Side-chain replacements in a minibinder against a DUF721 protein

The target was a DUF721 domain-containing protein from a Marinimicrobia bacterium, possibly a single domain of it: MSDYLKGTNFKKIKAAINISTAWKNIVGKTIAKNTEIQNFKNGKVTVKTVNPIWRNELIFQKEDLLNRLKKEEPELNIKEIEFR

The starting binder was this 94-residue minibinder: SKFATRAERRSARRAARKLVRQMRKAFPELVRELERRGGKYSPLLREYREAKREVREAERRARSGSPEGDEAYVRAAERFARVYSKVFDALEAD

A model of the two together, with the target as the first chain:
């Protein structure tokens, strides 16, 4: 990797774009429209939902969604997903 | 319309705005480095300028609150993000 790109902000933004793209690929357009990748810190992806109905639906699928994210983005070392 | 509900529209607009703000902070430094590396990146620099202009225009239109304005803003933000990824990848490979 270029030494110039080792700045934390550049990689952090790239990771955010990658996670957002992976999320859309995994859940499809409808679910993606009702969610927002709020944060990625310390291996934890935080997903905000537009209402409690969507939150409850996604919590039910939590382990499957986490496993799919890990598979799509193995280099990010995603460890856990949280729904809000 | 791309969005079925007002809640979907607001969620998408909020997410797009957050990402655009982050990219705006980082992009100038990446672009200066791309410019420093020379003319082979002129097409990518043109893409950056076009995407930047589209986001600015879409922001103005989105102030009306219309579904069409919000959809245009989200599309512009997505294009801006794709250009960010291209610039990042180009600098990483070089």
């Amino acid at each position: 990797m270029s030494d110039y790109l080792k700045g934390t902000n550049f990689k952090k933004i790239k990771a955010a774009i990658n996670i957002s793209t992976a999320w859309k690929n995994i859940v499809g357009k409808t679910i993606a429209k009702n969610t927002e990748i709020q944060n990625f810190k310390n291996g934890k992806v935080t997903v905000k939902t537009v209402n409690p109905i969507w939150r409850n639906e996604l919590i039910f699928q939590k382990e499957d969604l986490l496993n799919r994210l890990k598979k799509e983005e193995p280099e990010l070392n995603i460890k856990e997903i949280e729904f809000r | 319309s791309k969005f079925a509900t007002r809640a979907e529209r607001r969620s998408a607009r909020r997410a797009a705005r957050k990402l655009v703000r982050q990219m705006r902070k980082a992009f100038p430094e990446l672009v200066r480095e791309l410019e420093r590396r020379g003319g082979k990146y002129s097409p990518l620099l043109r893409e950056y300028r076009e995407a930047k202009r589209e986001v600015r225009e879409a922001e103005r239109r989105a102030r009306s609150g219309s579904p069409e304005g919000d959809e245009a803003y989200v599309r512009a933000a997505e294009r801006f993000a794709r250009v960010y990824s291209k610039v990042f990848d180009a600098l990483e490979a070089d």

The site centered on a target helix bearing Phe10, Lys11, Ile13, Lys14 and Ile17, which the binder met with its first and third helices. The target also contributed an N-terminal loop with Met1, Tyr4 and Leu5, and a more polar region that included Lys24, Lys33, Asn34 and the strand residues Glu36 and Gln38. All structures here were modeled, so every effect on binding is a prediction and not a measurement.

The first design, A15S, came out level with the start in the prediction. Ala15, in the binder's first helix, rested against target Glu36, and serine kept that contact while adding a hydrogen bond. The new bond may only have repaid the cost of taking polar groups out of water. The starting design was retained.

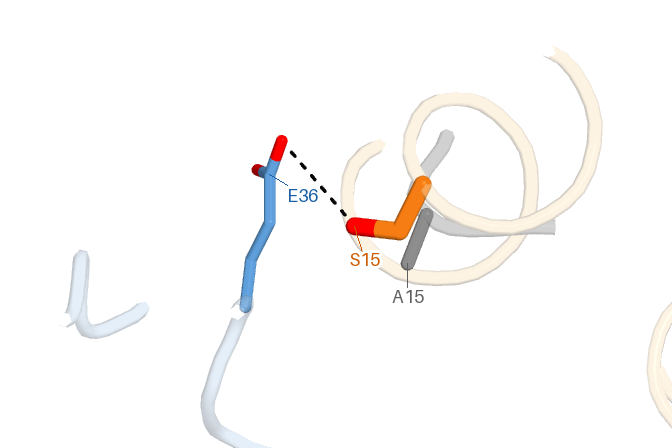
A15S beside target Glu36, with the old side chain in gray, the new one in orange and target residues in blue. The close-ups each come from a single predicted structure, whose polar contacts are dashed; the text counts only contacts that most of the models share.

A26L fell far behind the start in the prediction. Ala26, further along the binder's first helix, had packed against target Phe10, and with leucine there was no reliable bound arrangement. Although leucine generally suits an aromatic neighbor, this spot probably had room only for something small.

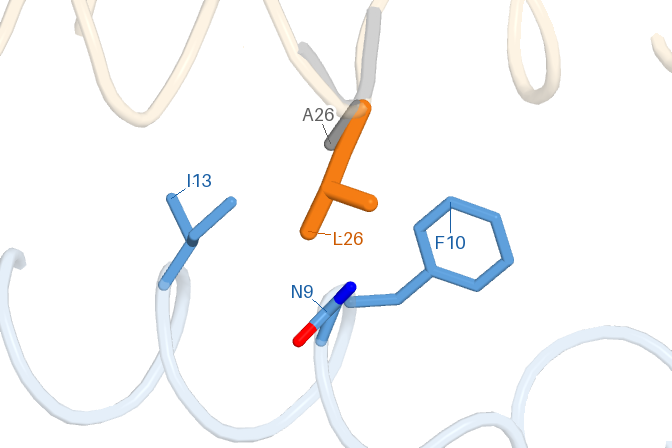
A26L overlaid on the earlier pose, with target Asn9, Phe10 and Ile13.

F88Y was expected to be a stronger binder and became the best design so far. From the binder's third helix, either ring lay against target Leu5, Phe10, Lys11 and Lys14, and nearby binder Tyr84 now gained contact with Lys14. Tyrosine plausibly suited this mix of hydrophobic groups and charged lysine tips, although no hydrogen bond appeared for its hydroxyl.

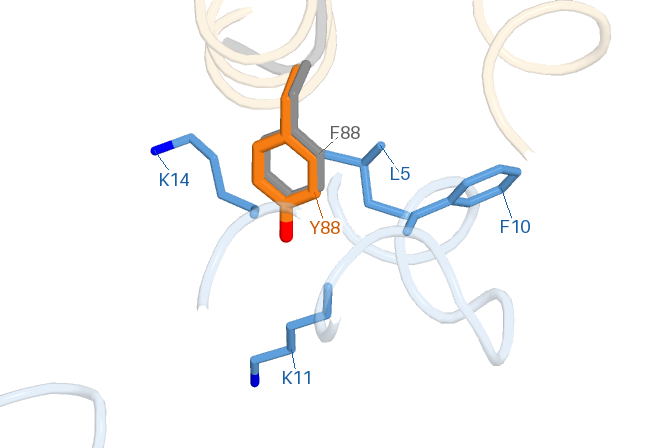
F88Y among target Leu5, Phe10, Lys11 and Lys14.

Built on that design, R14H+R37L+A93W was expected to be a much weaker binder and was dropped. In the binder's first helix, Arg14 had formed a salt bridge with target Glu36 and Arg37 had grazed target Tyr4, while Ala93 in the third helix had no lasting contact. The variant could not be placed with confidence. Losing the salt bridge was a plausible cause, but the replacements were not tested separately.

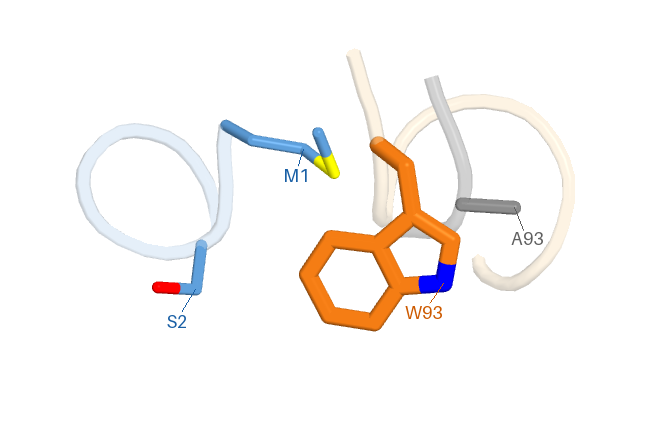
A93W superimposed on the earlier pose, near target Met1 and Ser2.

S11R made no appreciable difference to the prediction and was not kept. Ser11, in the binder's first helix, had only brushed target Thr35, Glu36 and Val50. Arginine reached further, packing against Val50 and hydrogen bonding to the backbone of target Lys33. However, binder Glu8 lost its hold on target Asn34, and binder Ala15 its packing with Glu36, so the gains and losses apparently canceled.

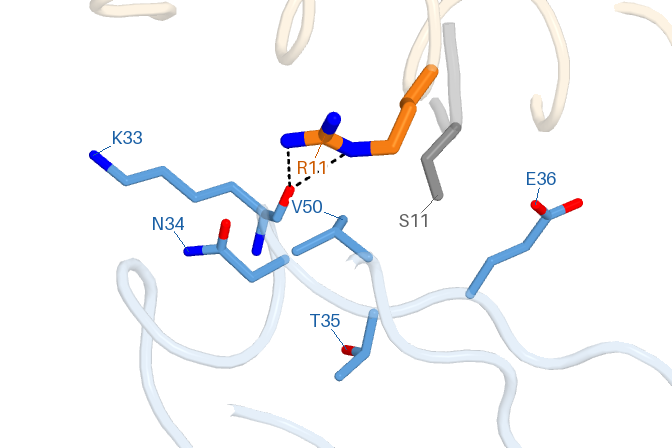
S11R with target Lys33, Asn34, Thr35, Glu36 and Val50.

K2L+A15S+Q22R came out ahead in the prediction, and all three replacements were carried forward. In the binder's N-terminal loop, a glancing contact between Lys2 and target Lys33 became a hydrogen bond from the backbone of Leu2, perhaps helped by removing a positive charge near that lysine. In the first helix, Ser15 and Arg22 lay against target Glu36 and Ile13, respectively, as their predecessors had. Since A15S alone had been neutral, the other replacements seemed likelier contributors, though neither was isolated.

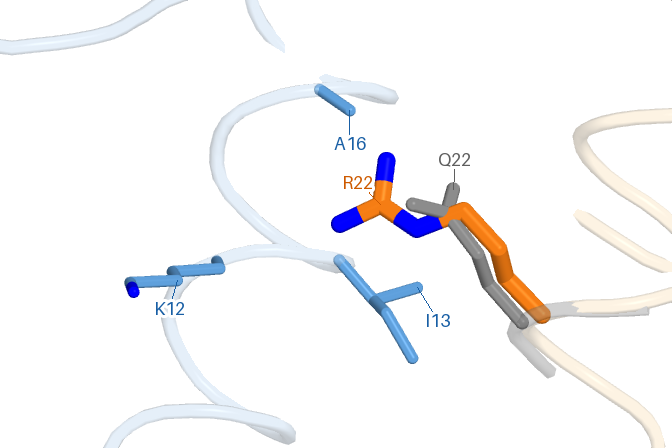
Q22R next to target Lys12, Ile13 and Ala16.

With K18R+V31A+K52H, the prediction moved ahead again, making this the best design so far. Binder Lys18, in the first helix, had hydrogen bonded to the backbone of target Gln38, whereas Arg18 formed a salt bridge with target Glu36. Arginine's broad guanidinium group pairs well with a carboxylate, which could explain the gain, even though binder Arg14 now sat near the like charge of target Lys48. Binder positions 31 and 52, in the first and second helices, had no stable target contact before or after, but could have acted through the fold.

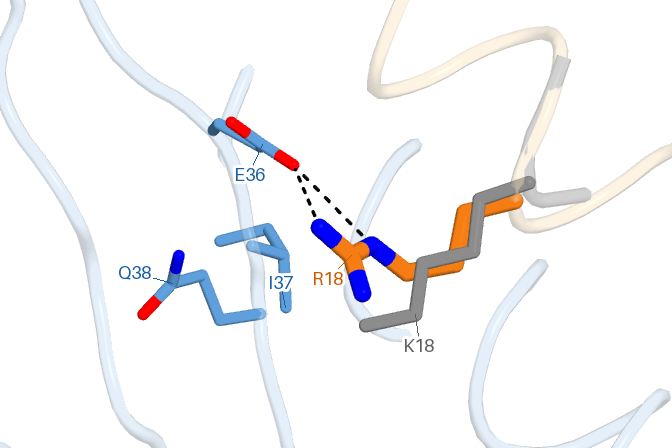
K18R alongside target Glu36, Ile37 and Gln38.

L2G+R18K+E92Y landed far behind that design in the prediction, with no dependable model of the complex. It reversed the replacement that had bridged to target Glu36 and put flexible glycine where the binder's loop had bonded to target Lys33. It also placed a bulky ring late in the third helix, where Glu92 had rested on target Leu5. Any of these could have contributed.

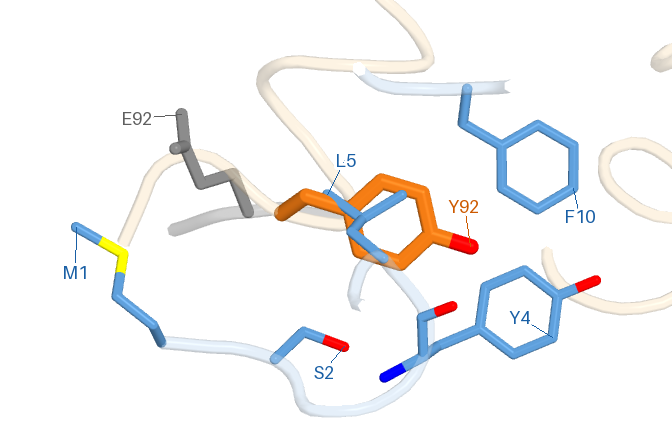
E92Y laid over the earlier pose, with target Met1, Ser2, Tyr4, Leu5 and Phe10.

F3Y+S11R+D70V was expected to be a weaker binder than the best design so far. Binder Arg11 again reached target Val50, this time without the bond to Lys33. Binder Glu8 again let go of target Asn34, and binder Arg14 lost its salt bridge to target Glu36. Tyr3 in the binder's loop gained only a faint touch on Lys33, and position 70 in the third helix stayed out of contact. Both S11R designs suggested that a long side chain here disturbed neighboring polar contacts.

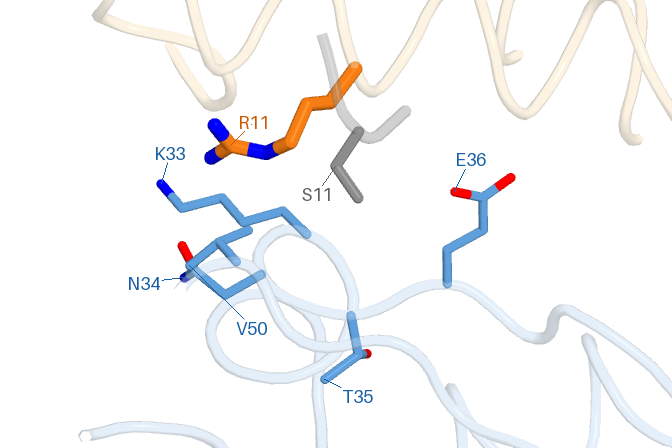
S11R facing target Val50 and the stretch from Lys33 to Glu36.

The prediction put E8Y+E33D+E78V far behind, and no convincing complex emerged. Each of these binder glutamates had had a partner on the target. In the first helix, Glu8 had packed against Lys33 and Asn34 and hydrogen bonded to the latter, and Glu33 had lain against Tyr4. In the third, Glu78 had paired with Lys24. Valine could not supply that salt bridge, but each replacement's share of the loss was unknown.

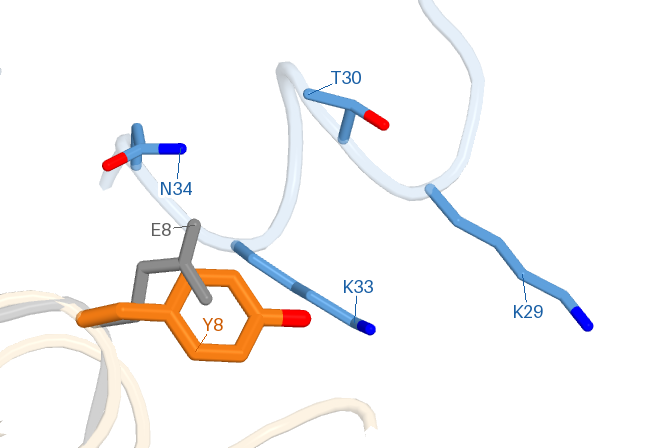
E8Y set on the earlier pose, near target Lys29, Thr30, Lys33 and Asn34.

E78D+Y84F+Y88M, all in the binder's third helix, came out behind in the prediction. Asp78 kept the charge but lost the bridge to target Lys24, probably for lack of reach. Phe84 still packed against target Ile13, Lys14 and Ile17, but had no hydroxyl to bond with the backbone of target Phe10. Met88 kept only Phe10 from the broad patch that tyrosine had covered. Binder Ser85 also lost contact with Lys14, and new contacts from binder Ser15 to target Glu36 and binder Glu92 to Lys14 did not compensate.

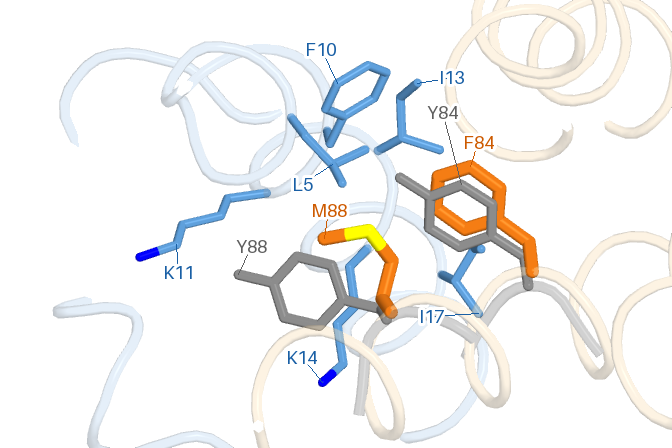
Y84F+Y88M with target Leu5, Phe10, Lys11, Ile13, Lys14 and Ile17.

A much weaker binder was expected from R37E+L91H+E92D, whose position on the target was uncertain. Binder Arg37 had had no steady partner, while in the third helix Leu91 had skimmed target Tyr4 and Leu5, and Glu92 had packed against Leu5. A more polar histidine and a shorter aspartate may have suited that hydrophobic patch poorly, though the charge reversal at position 37 could also have mattered.

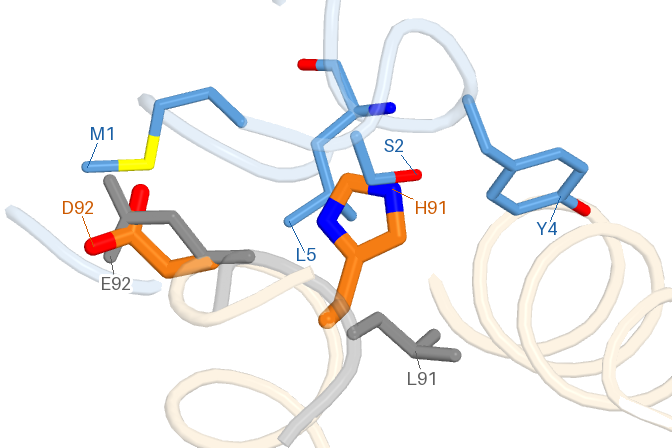
L91H+E92D overlaid on the earlier pose, beside target Met1, Ser2, Tyr4 and Leu5.

L2I+A7R+E33K also trailed by a wide margin in the prediction, leaving no trustworthy contacts to inspect. Previously, binder Leu2 had bonded through its backbone to target Lys33, Ala7 had lightly touched target Val50, and Glu33 had leaned on target Tyr4. Altered branching in the loop or extra positive charge against a lysine-rich target might have been responsible.

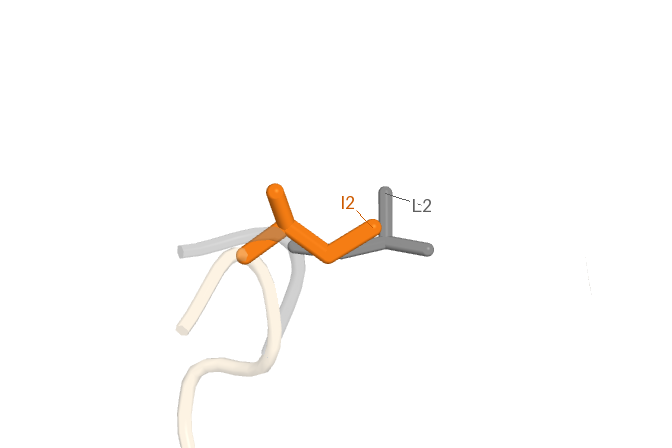
L2I placed on the earlier pose, with no target residue close enough to draw.

L2I+S15D+A26H was expected to be a far weaker binder and had no well-defined placement. Aspartate brought a negative charge to binder position 15, close to target Glu36, inviting repulsion. Histidine added bulk where binder Ala26 had met target Phe10, echoing A26L. Both explanations were reasonable, but neither could be separated from the other or from L2I.

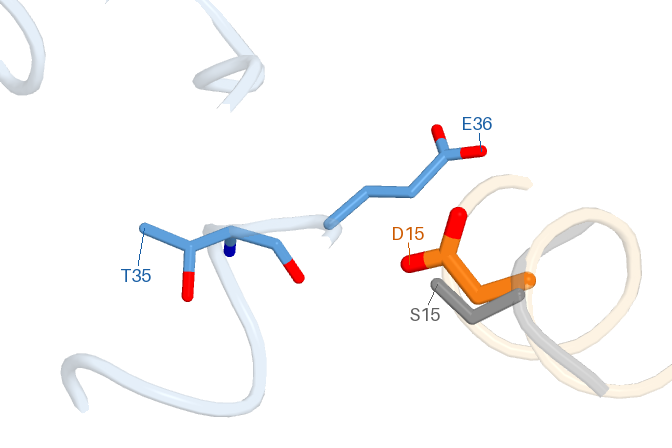
S15D superimposed on the earlier pose, next to target Thr35 and Glu36.

For S11L+E33K+D89L, the prediction was again far behind the best design so far, without a credible bound structure. Asp89, in the binder's third helix, had formed a salt bridge with target Lys14 that leucine could not make. The design also enlarged binder Ser11 beside the target's polar stretch from Lys33 to Glu36 and reversed the charge next to target Tyr4, so no single cause stood out.

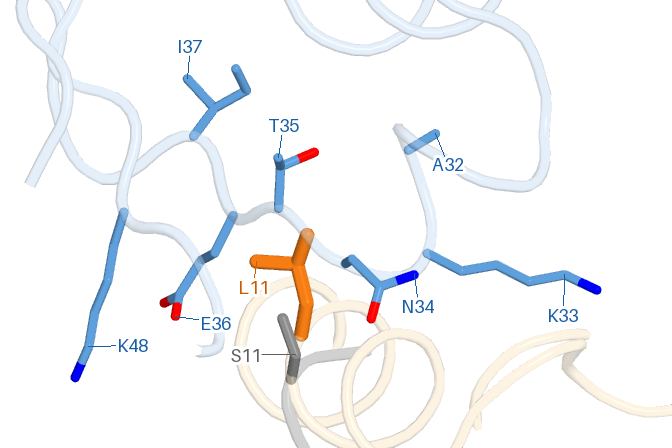
S11L laid over the earlier pose, with target Ala32 through Ile37 and Lys48.

R24S, on its own, was expected to be a much weaker binder. Arg24, in the binder's first helix, had made no persistent contact with the target, yet the variant could not be reliably positioned. The contacts did not explain this. Serine may have destabilized the helix or removed an interaction within the binder.

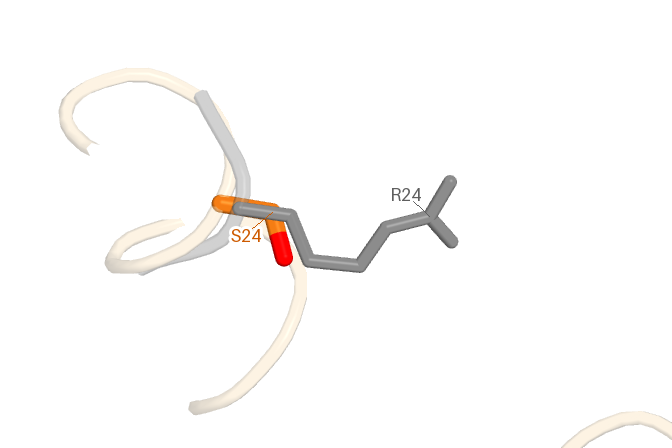
R24S shown on the earlier pose, with no target residue near enough to include.

The best design overall carried K2L+A15S+K18R+Q22R+V31A+K52H+F88Y and came out far ahead of the start in the prediction, with a confidently modeled interface. Its sequence was: SLFATRAERRSARRSARRLVRRMRKAFPELARELERRGGKYSPLLREYREAHREVREAERRARSGSPEGDEAYVRAAERFARVYSKVYDALEAD

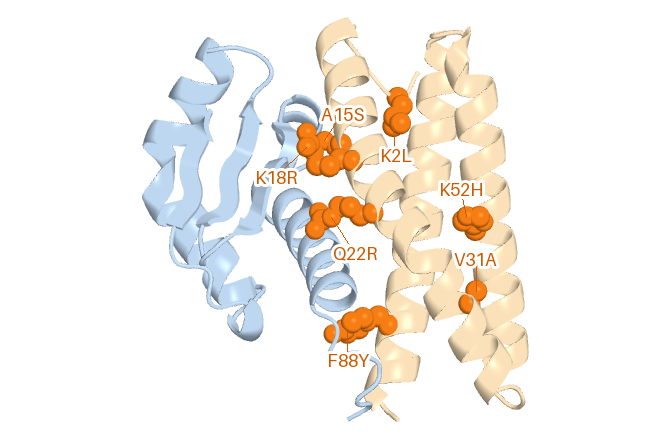
The whole final complex, with the target in pale blue, the binder in pale orange and side chains that differ from the start as orange spheres.

Against this target, the predictions favored a binder that covered the helix from Phe10 to Ile17 with aromatic and closely fitting side chains. Binder Tyr88 had the clearest support, alongside Tyr84 with its hydrogen bond to the target backbone and a small Ala26 against target Phe10. Binder Leu19, Arg22, Leu30 and Ala81 added packing, while Glu29, Glu33 and Glu92 met the target's N-terminal loop. Around that core, the favored design matched charges, with binder Arg14 and Arg18 on target Glu36, Glu78 on target Lys24 and Asp89 on target Lys14, and kept the hydrogen bond from binder Glu8 to target Asn34.

The predictions disfavored leucine at binder position 26 and serine at 24, and gave no reward for arginine at 11. On the less certain evidence of combined replacements, they also argued against an acid at position 15, shortening or removing the salt-bridging side chains, giving up the tyrosines at 84 and 88, and disturbing the residues facing target Tyr4 and Leu5.